# Mutating a minibinder against a nucleotidyl transferase domain

The target is a polymerase nucleotidyl transferase domain-containing protein from Verrucomicrobiota, and the sequence used may be just one domain of it.

Target sequence: MKARRLIREDTLRDPRYPAHKIADQLLPYLRVLVEQFQPHRVILFGSYAYGQPNRDSDVDLLIIKELRQSPLKEAIAIRQAWWPVRKVSASLPFDLLVIDEAGHRERLEHAAGFYDRAVSEGLTLA

Starting binder, 63 residues: MKFLEKEIQNLLDYVENGNTEISYTKEEVETLIEIFSAEAKSSSNYEKLMELIDKVKEALKKQ

Backbone model:
């Protein structure tokens, strides 16, 4: 399938998941992310996926994509691309973890706790 | 884990020391101050994040 991968809007809007409460605010950010960065997978994890978010809760995204620069620089590039969205839409507090497929595999082999849960219980949104 | 704080700390390290694994252009630093400030205002960790951002601003003045 071409890089215009569909955002899994039905998953995002499913009232079983806390994320449905911010679906309209989150979609514009996801569209930019998918269109400009062509990620292999975007997973929402943390309180909006399987917890009890409050008004101060972060939107936690795991973004698996080909890295063209360090993971930290990739996260910054995504925030830069989102800047126009923040000016015309709701402001959301994102926390971003960007890795490639090799890093994903390594974390599954060696990590426990938050990462394993993010992958197994998180919402795949793209 | 609070990944945003790590991003801001990396920017601070670069502006203060110059020799980090990650480098930034002057335009990126200026834009990131605005972006991080907006992100921090939405965060429960606002005070800590703004403290770091203020340090970036102060370090930039010394250049």
């Amino acid at each position: 399938m071409k890089a215009r991968r569909l955002i899994r809007e039905d998953t995002l809007r499913d009232p079983r998941y806390p994320a449905h409460k911010i679906a309209d605010q989150l979609l514009p950010y996801l569209r930019v992310l998918v269109e400009q960065f062509q990620p292999h997978r975007v997973i929402l994890f943390g309180s909006y996926a399987y917890g009890q978010p409050n008004r101060d809760s972060d939107v936690d995204l795991l973004i698996i994509k080909e890295l063209r620069q360090s993971p930290l620089k990739e996260a910054i590039a995504i925030r830069q691309a989102w800047w126009p969205v923040r000016k015309v839409s709701a402001s959301l507090p994102f926390d971003l973890l960007v890795i490639d497929e090799a890093g994903h595999r390594e974390r599954l082999e060696h990590a426990a706790g938050f990462y394993d849960r993010a992958v197994s219980e998180g919402l795949t949104l793209a | 884990m609070k990944f945003l704080e790590k991003e801001i700390q990396n920017l601070l390290d670069y502006v203060e020391n110059g020799n980090t694994e990650i480098s930034y252009t002057k335009e990126e630093v200026e834009t990131l101050i605005e972006i991080f400030s907006a992100e921090a205002k939405s965060s429960s960790n606002y005070e800590k994040l703004m403290e770091l951002i203020d340090k970036v601003k102060e370090a930039l003045k010394k250049q």

The site on the target combines a helical face (L72, K73, A75, I76, R79, Q80, W83, R86), a strand (P93 to L96) and nearby loops (D56, D58, S70, S91, L92). All structures and binding effects here are model predictions, not laboratory findings.

Each mutant changes one binder residue in the template, the best design so far, and is compared with that template.

## Mutant 1: S42→V

Binder S42, in helix 2, rests against target P93. What does a nonpolar valine do here?

Result: The modelled interaction gets stronger. Valine touches target S91 and L92 as well as P93, so its branched side chain probably fills this patch better. V42 joins the template.

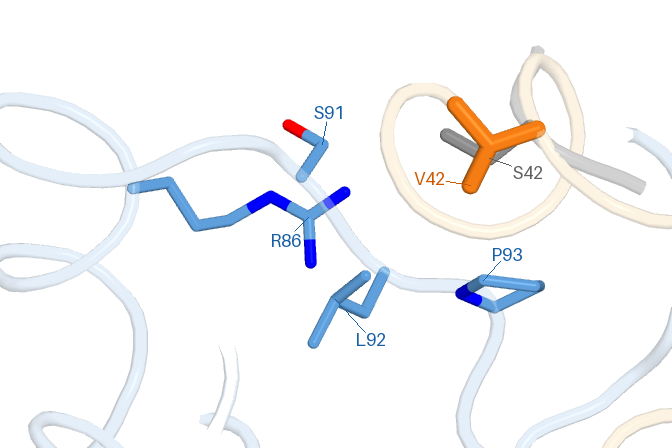
S42→V beside target S91, L92 and P93, with the old side chain gray, the new one orange and target residues blue. These views use one predicted model apiece and draw its polar contacts as dashes; the discussion ignores those that don't recur across predictions.

## Mutant 2: K62→A

Binder K62, in helix 3, has no steady contact with the target. Does shortening it to alanine matter?

Result: Predicted binding is about the same, and the template stays. Alanine makes no steady contact either. Binder I35 and E39 lose contacts with target R79 and F94 respectively, at no evident cost.

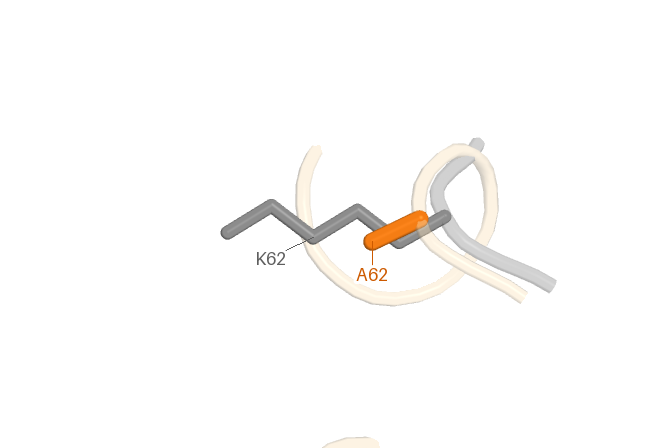
K62→A, with no target residue close enough to draw.

## Mutant 3: Y24→R

Binder Y24 sits in a loop and leans on target I76. How does arginine compare?

Result: The predicted loss is large, so Y24 stays. Arginine only grazes target K73, I76 and Q80, and its binder neighbours I22 and S23 lose contacts too. A positive charge near K73 is probably a poor substitute for a ring covering nonpolar I76.

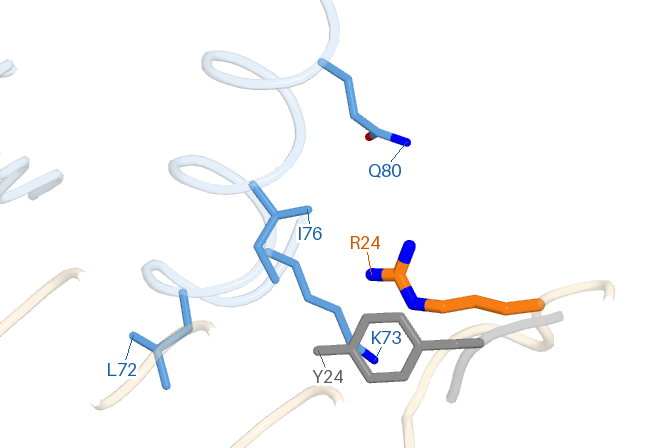
Y24→R with target L72, K73, I76 and Q80.

## Mutant 4: T31→Q

Binder T31, in helix 2, makes no steady target contact. What happens with the longer glutamine?

Result: This mutant is expected to be a stronger binder. Q31 hydrogen-bonds to target Q80, suggesting that the extra length brings a polar partner within reach. The template now carries V42 and Q31.

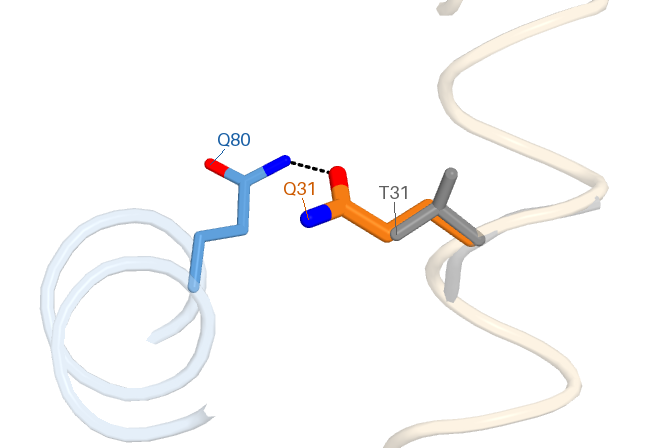
T31→Q with target Q80.

## Mutant 5: E39→D

Binder E39, in helix 2, lies against target R79 and forms a salt bridge with it. What if the acid is shorter?

Result: The predicted effect is neutral, and E39 is kept. Aspartate forms salt bridges with target R79 and R86, so either acid seems to suit this positive patch.

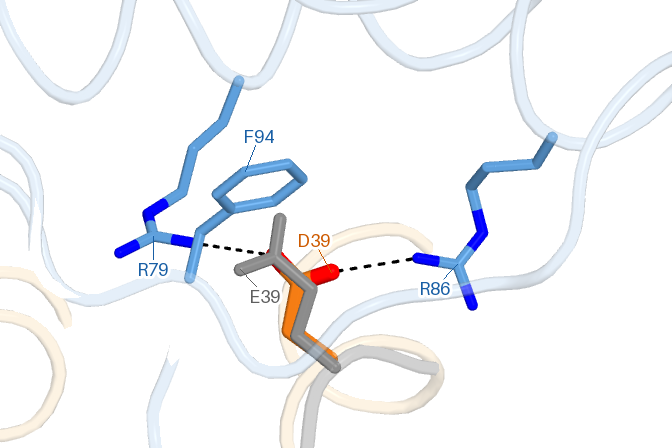
E39→D with target R79, R86 and F94.

## Mutant 6: E7→A

Binder E7, in helix 1, lies along target L72, I76 and R79 and pairs with the charge of R79. How does alanine fare?

Result: The modelled interaction gets weaker, so the template keeps E7. Alanine just brushes target L72. The missing salt bridge and the lost packing may both contribute, and this mutant cannot separate them.

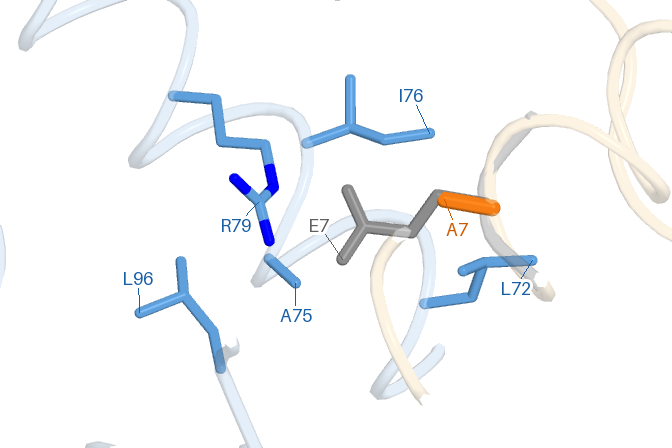
E7→A with target L72, A75, I76 and R79.

## Mutant 7: K2→F

Binder K2, in the loop before helix 1, hydrogen-bonds through its backbone to target D95. What does phenylalanine change?

Result: There is no clear predicted gain or loss, and K2 remains. The bond to D95 survives, which makes sense for a contact that does not use the side chain.

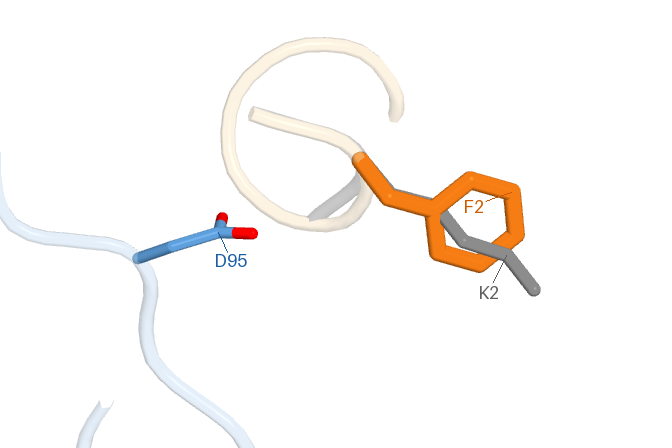
K2→F with target D95.

## Mutant 8: K62→A

Binder K62 still has no steady target contact. Does alanine behave differently now that the template includes Q31?

Result: Again the modelled interaction is essentially unchanged, and the mutation is not kept. A62 stays clear of the target, so this position appears to lie outside the interface.

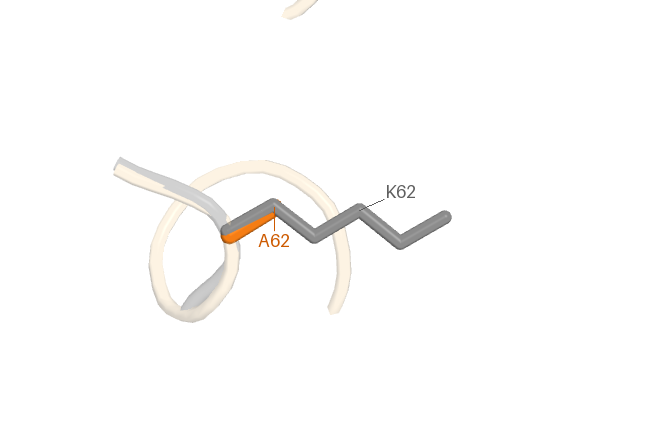
K62→A in the later template, with no target residue near enough to show.

## Mutant 9: F3→R

Binder F3, in helix 1, contacts target D95, L96, L97 and F114, and its backbone hydrogen-bonds to D95. What follows from swapping the ring for arginine?

Result: Predicted binding holds level, leaving the template as it is. Arginine keeps the backbone bond and adds a salt bridge with D95, but leaves L96 and F114, while binder M1 and K2 lose contacts with D95. These changes may cancel out.

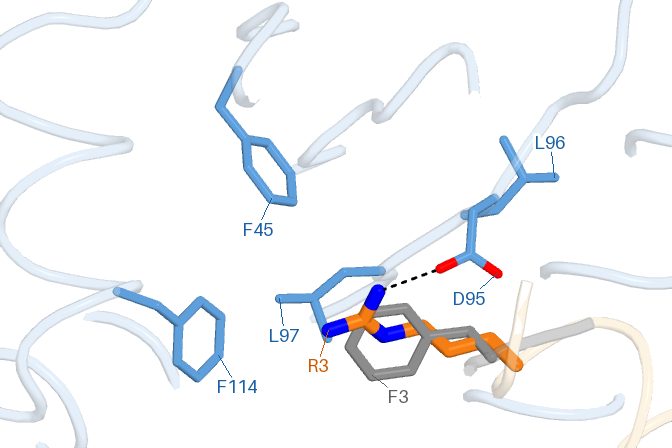
F3→R with target D95, L96, L97 and F114.

## Mutant 10: F36→L

Binder F36, in helix 2, presses against target R79. How does the smaller leucine do?

Result: A much weaker binder is expected, and F36 stays. Leucine hardly reaches R79. Binder L4 also loses its contact with R79, and binder E7 separates from target L72 and I76. The ring may both cover the arginine and hold helix 1 in position.

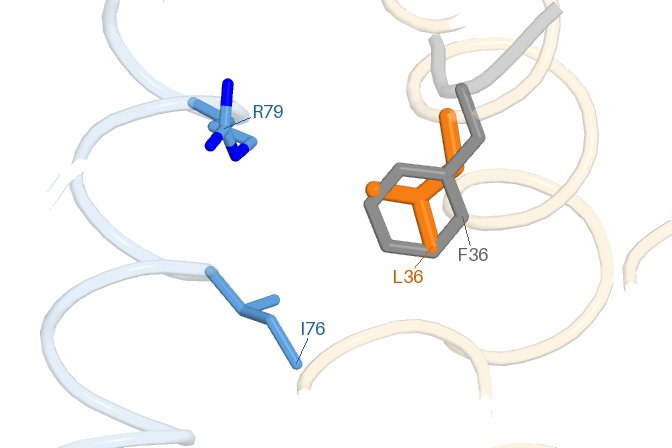
F36→L with target I76 and R79.

## Mutant 11: E28→K

Binder E28, in helix 2, forms a salt bridge with target K73. What does reversing its charge do?

Result: The predicted effect is strongly negative, so E28 is retained. The salt bridge disappears and lysine only skims target Q80. Repulsion from K73 probably adds to the cost.

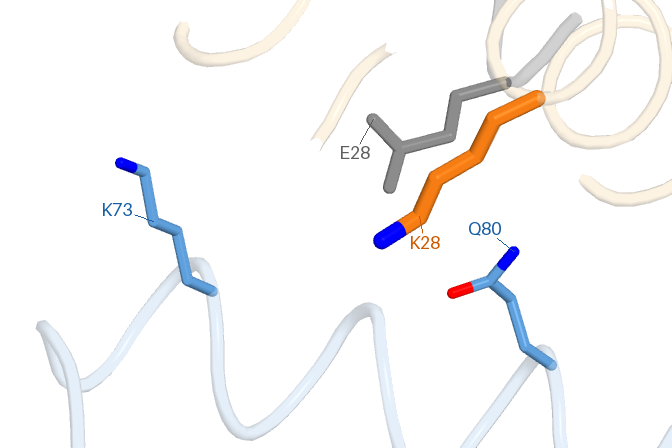
E28→K with target K73 and Q80.

## Mutant 12: L4→E

Binder L4, in helix 1, sits against target R79, with a backbone hydrogen bond to target D95. How does glutamate fit here?

Result: The modelled interaction gets far weaker, and L4 stays. Glutamate keeps both contacts and even adds a salt bridge with R79, so its own contacts do not explain the outcome. Binder M1 and K2 do lose contacts with D95. Perhaps an acid is unwelcome so near that aspartate, or leucine's nonpolar bulk is missed.

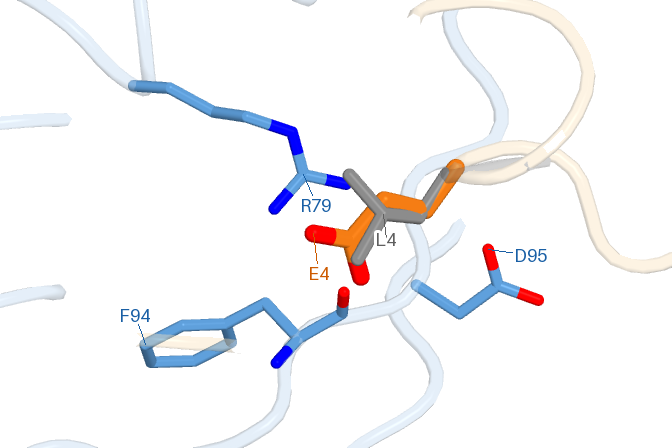
L4→E with target R79, F94 and D95.

## Mutant 13: S37→T

Binder S37, in helix 2, has no steady partner on the target. Does threonine's extra methyl group make a difference?

Result: Little changes in predicted binding, and the template keeps S37. Threonine finds no partner either, which probably explains why.

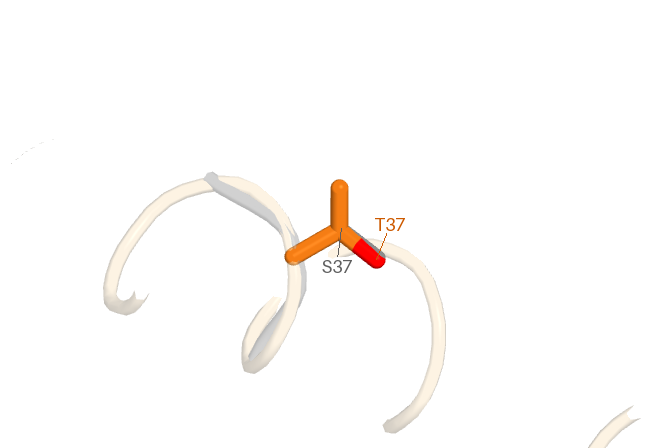
S37→T, with no target residue within drawing range.

## Mutant 14: I35→D

Binder I35, in helix 2, nestles among target R79, Q80 and W83. What happens when it becomes aspartate?

Result: This is a large predicted loss, so I35 stays. The mutant cannot be placed reliably on the target, leaving its contacts unknown. A likely cause is that a short, charged side chain cannot replace nonpolar packing in the middle of the interface.

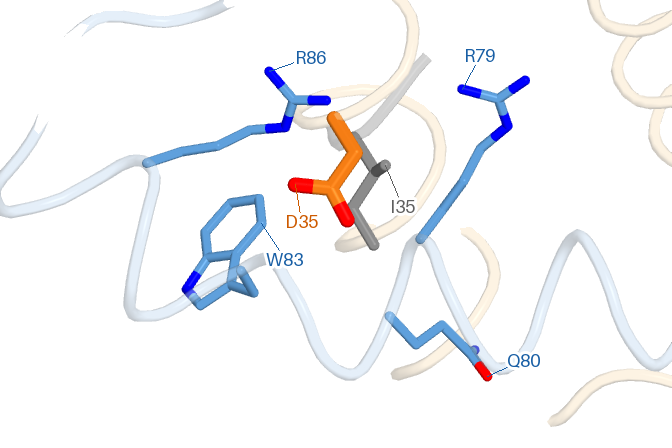
I35→D with target R79, Q80, W83 and R86.

## Mutant 15: F3→S

Binder F3 still contacts target D95, L96, L97 and F114 and bonds to D95 through its backbone. How does a small, polar serine compare?

Result: The predicted effect is positive, and S3 enters the template. Serine keeps the backbone bond and the contact with L96, and adds hydrogen bonds to target R79, D95 and the backbone of L96. Binder K2 trades its bond to D95 for a salt bridge with target D58. Since arginine was neutral here, the ring seems dispensable, and the benefit probably comes from a compact hydroxyl fitting close to the strand.

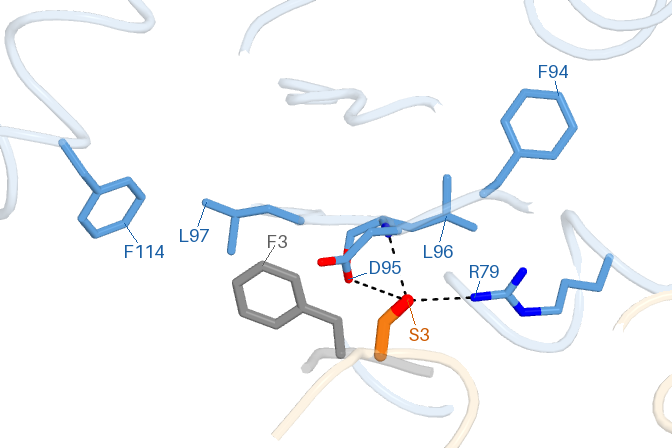
F3→S with target R79, D95, L96, L97 and F114.

## Mutant 16: A38→W

Binder A38, in helix 2, touches target W83. What does a bulky tryptophan do here?

Result: The modelled interaction is about as strong as before, so A38 remains. Tryptophan reaches target Y29, R86 and S91 as well as W83. However, binder E39 loses its salt bridge with R86 and binder F36 leaves R79, which may offset the added contact.

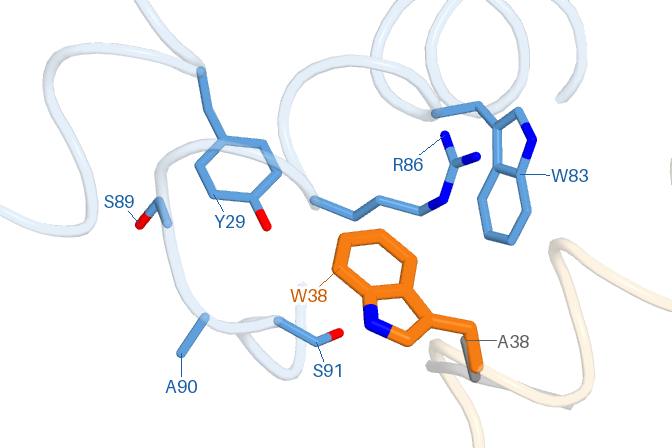
A38→W with target Y29, W83, R86 and S91.

## The final design

The best design is mutant 15, carrying F3→S, T31→Q and S42→V. It is expected to be a much stronger binder than the starting design, and its interface is modelled with confidence.

Final sequence: MKSLEKEIQNLLDYVENGNTEISYTKEEVEQLIEIFSAEAKVSSNYEKLMELIDKVKEALKKQ

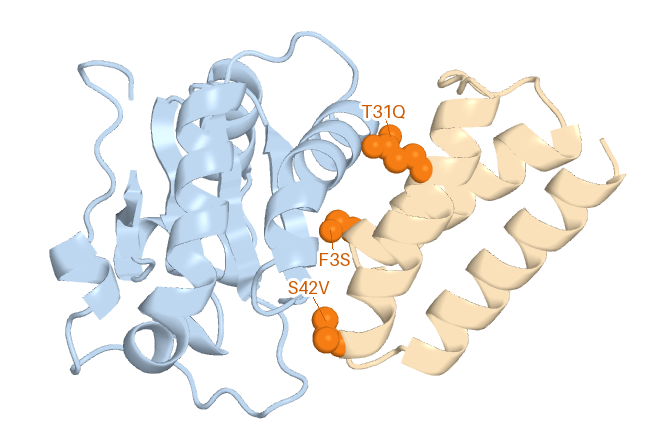
The final complex, with the target pale blue, the binder pale orange and the side chains that differ from the start as orange spheres.

## What this target wants

The predictions favor nonpolar cover on the target's helical face: binder L4 and F36 against R79, Y24 against I76, and I35 among R79, Q80 and W83. They also favor acids facing its positive residues, with binder E7 at R79, E28 at K73, and either acid at position 39 near R79 and R86.

Along the target's strand and adjoining loop, the predictions favor a small hydrogen-bonding serine at binder position 3 and a nonpolar valine at 42. Glutamine is favored at 31, although its bond to target Q80 is not a steady feature of the final model. Binder positions 2, 37, 38 and 62 tolerate the mutations tried, with no predicted gain.

To preserve predicted binding, avoid acids at binder positions 4 and 35, positive charges at 24 and 28, and trimming E7 or F36. An extra salt bridge or a wider contact does not by itself bring a predicted gain.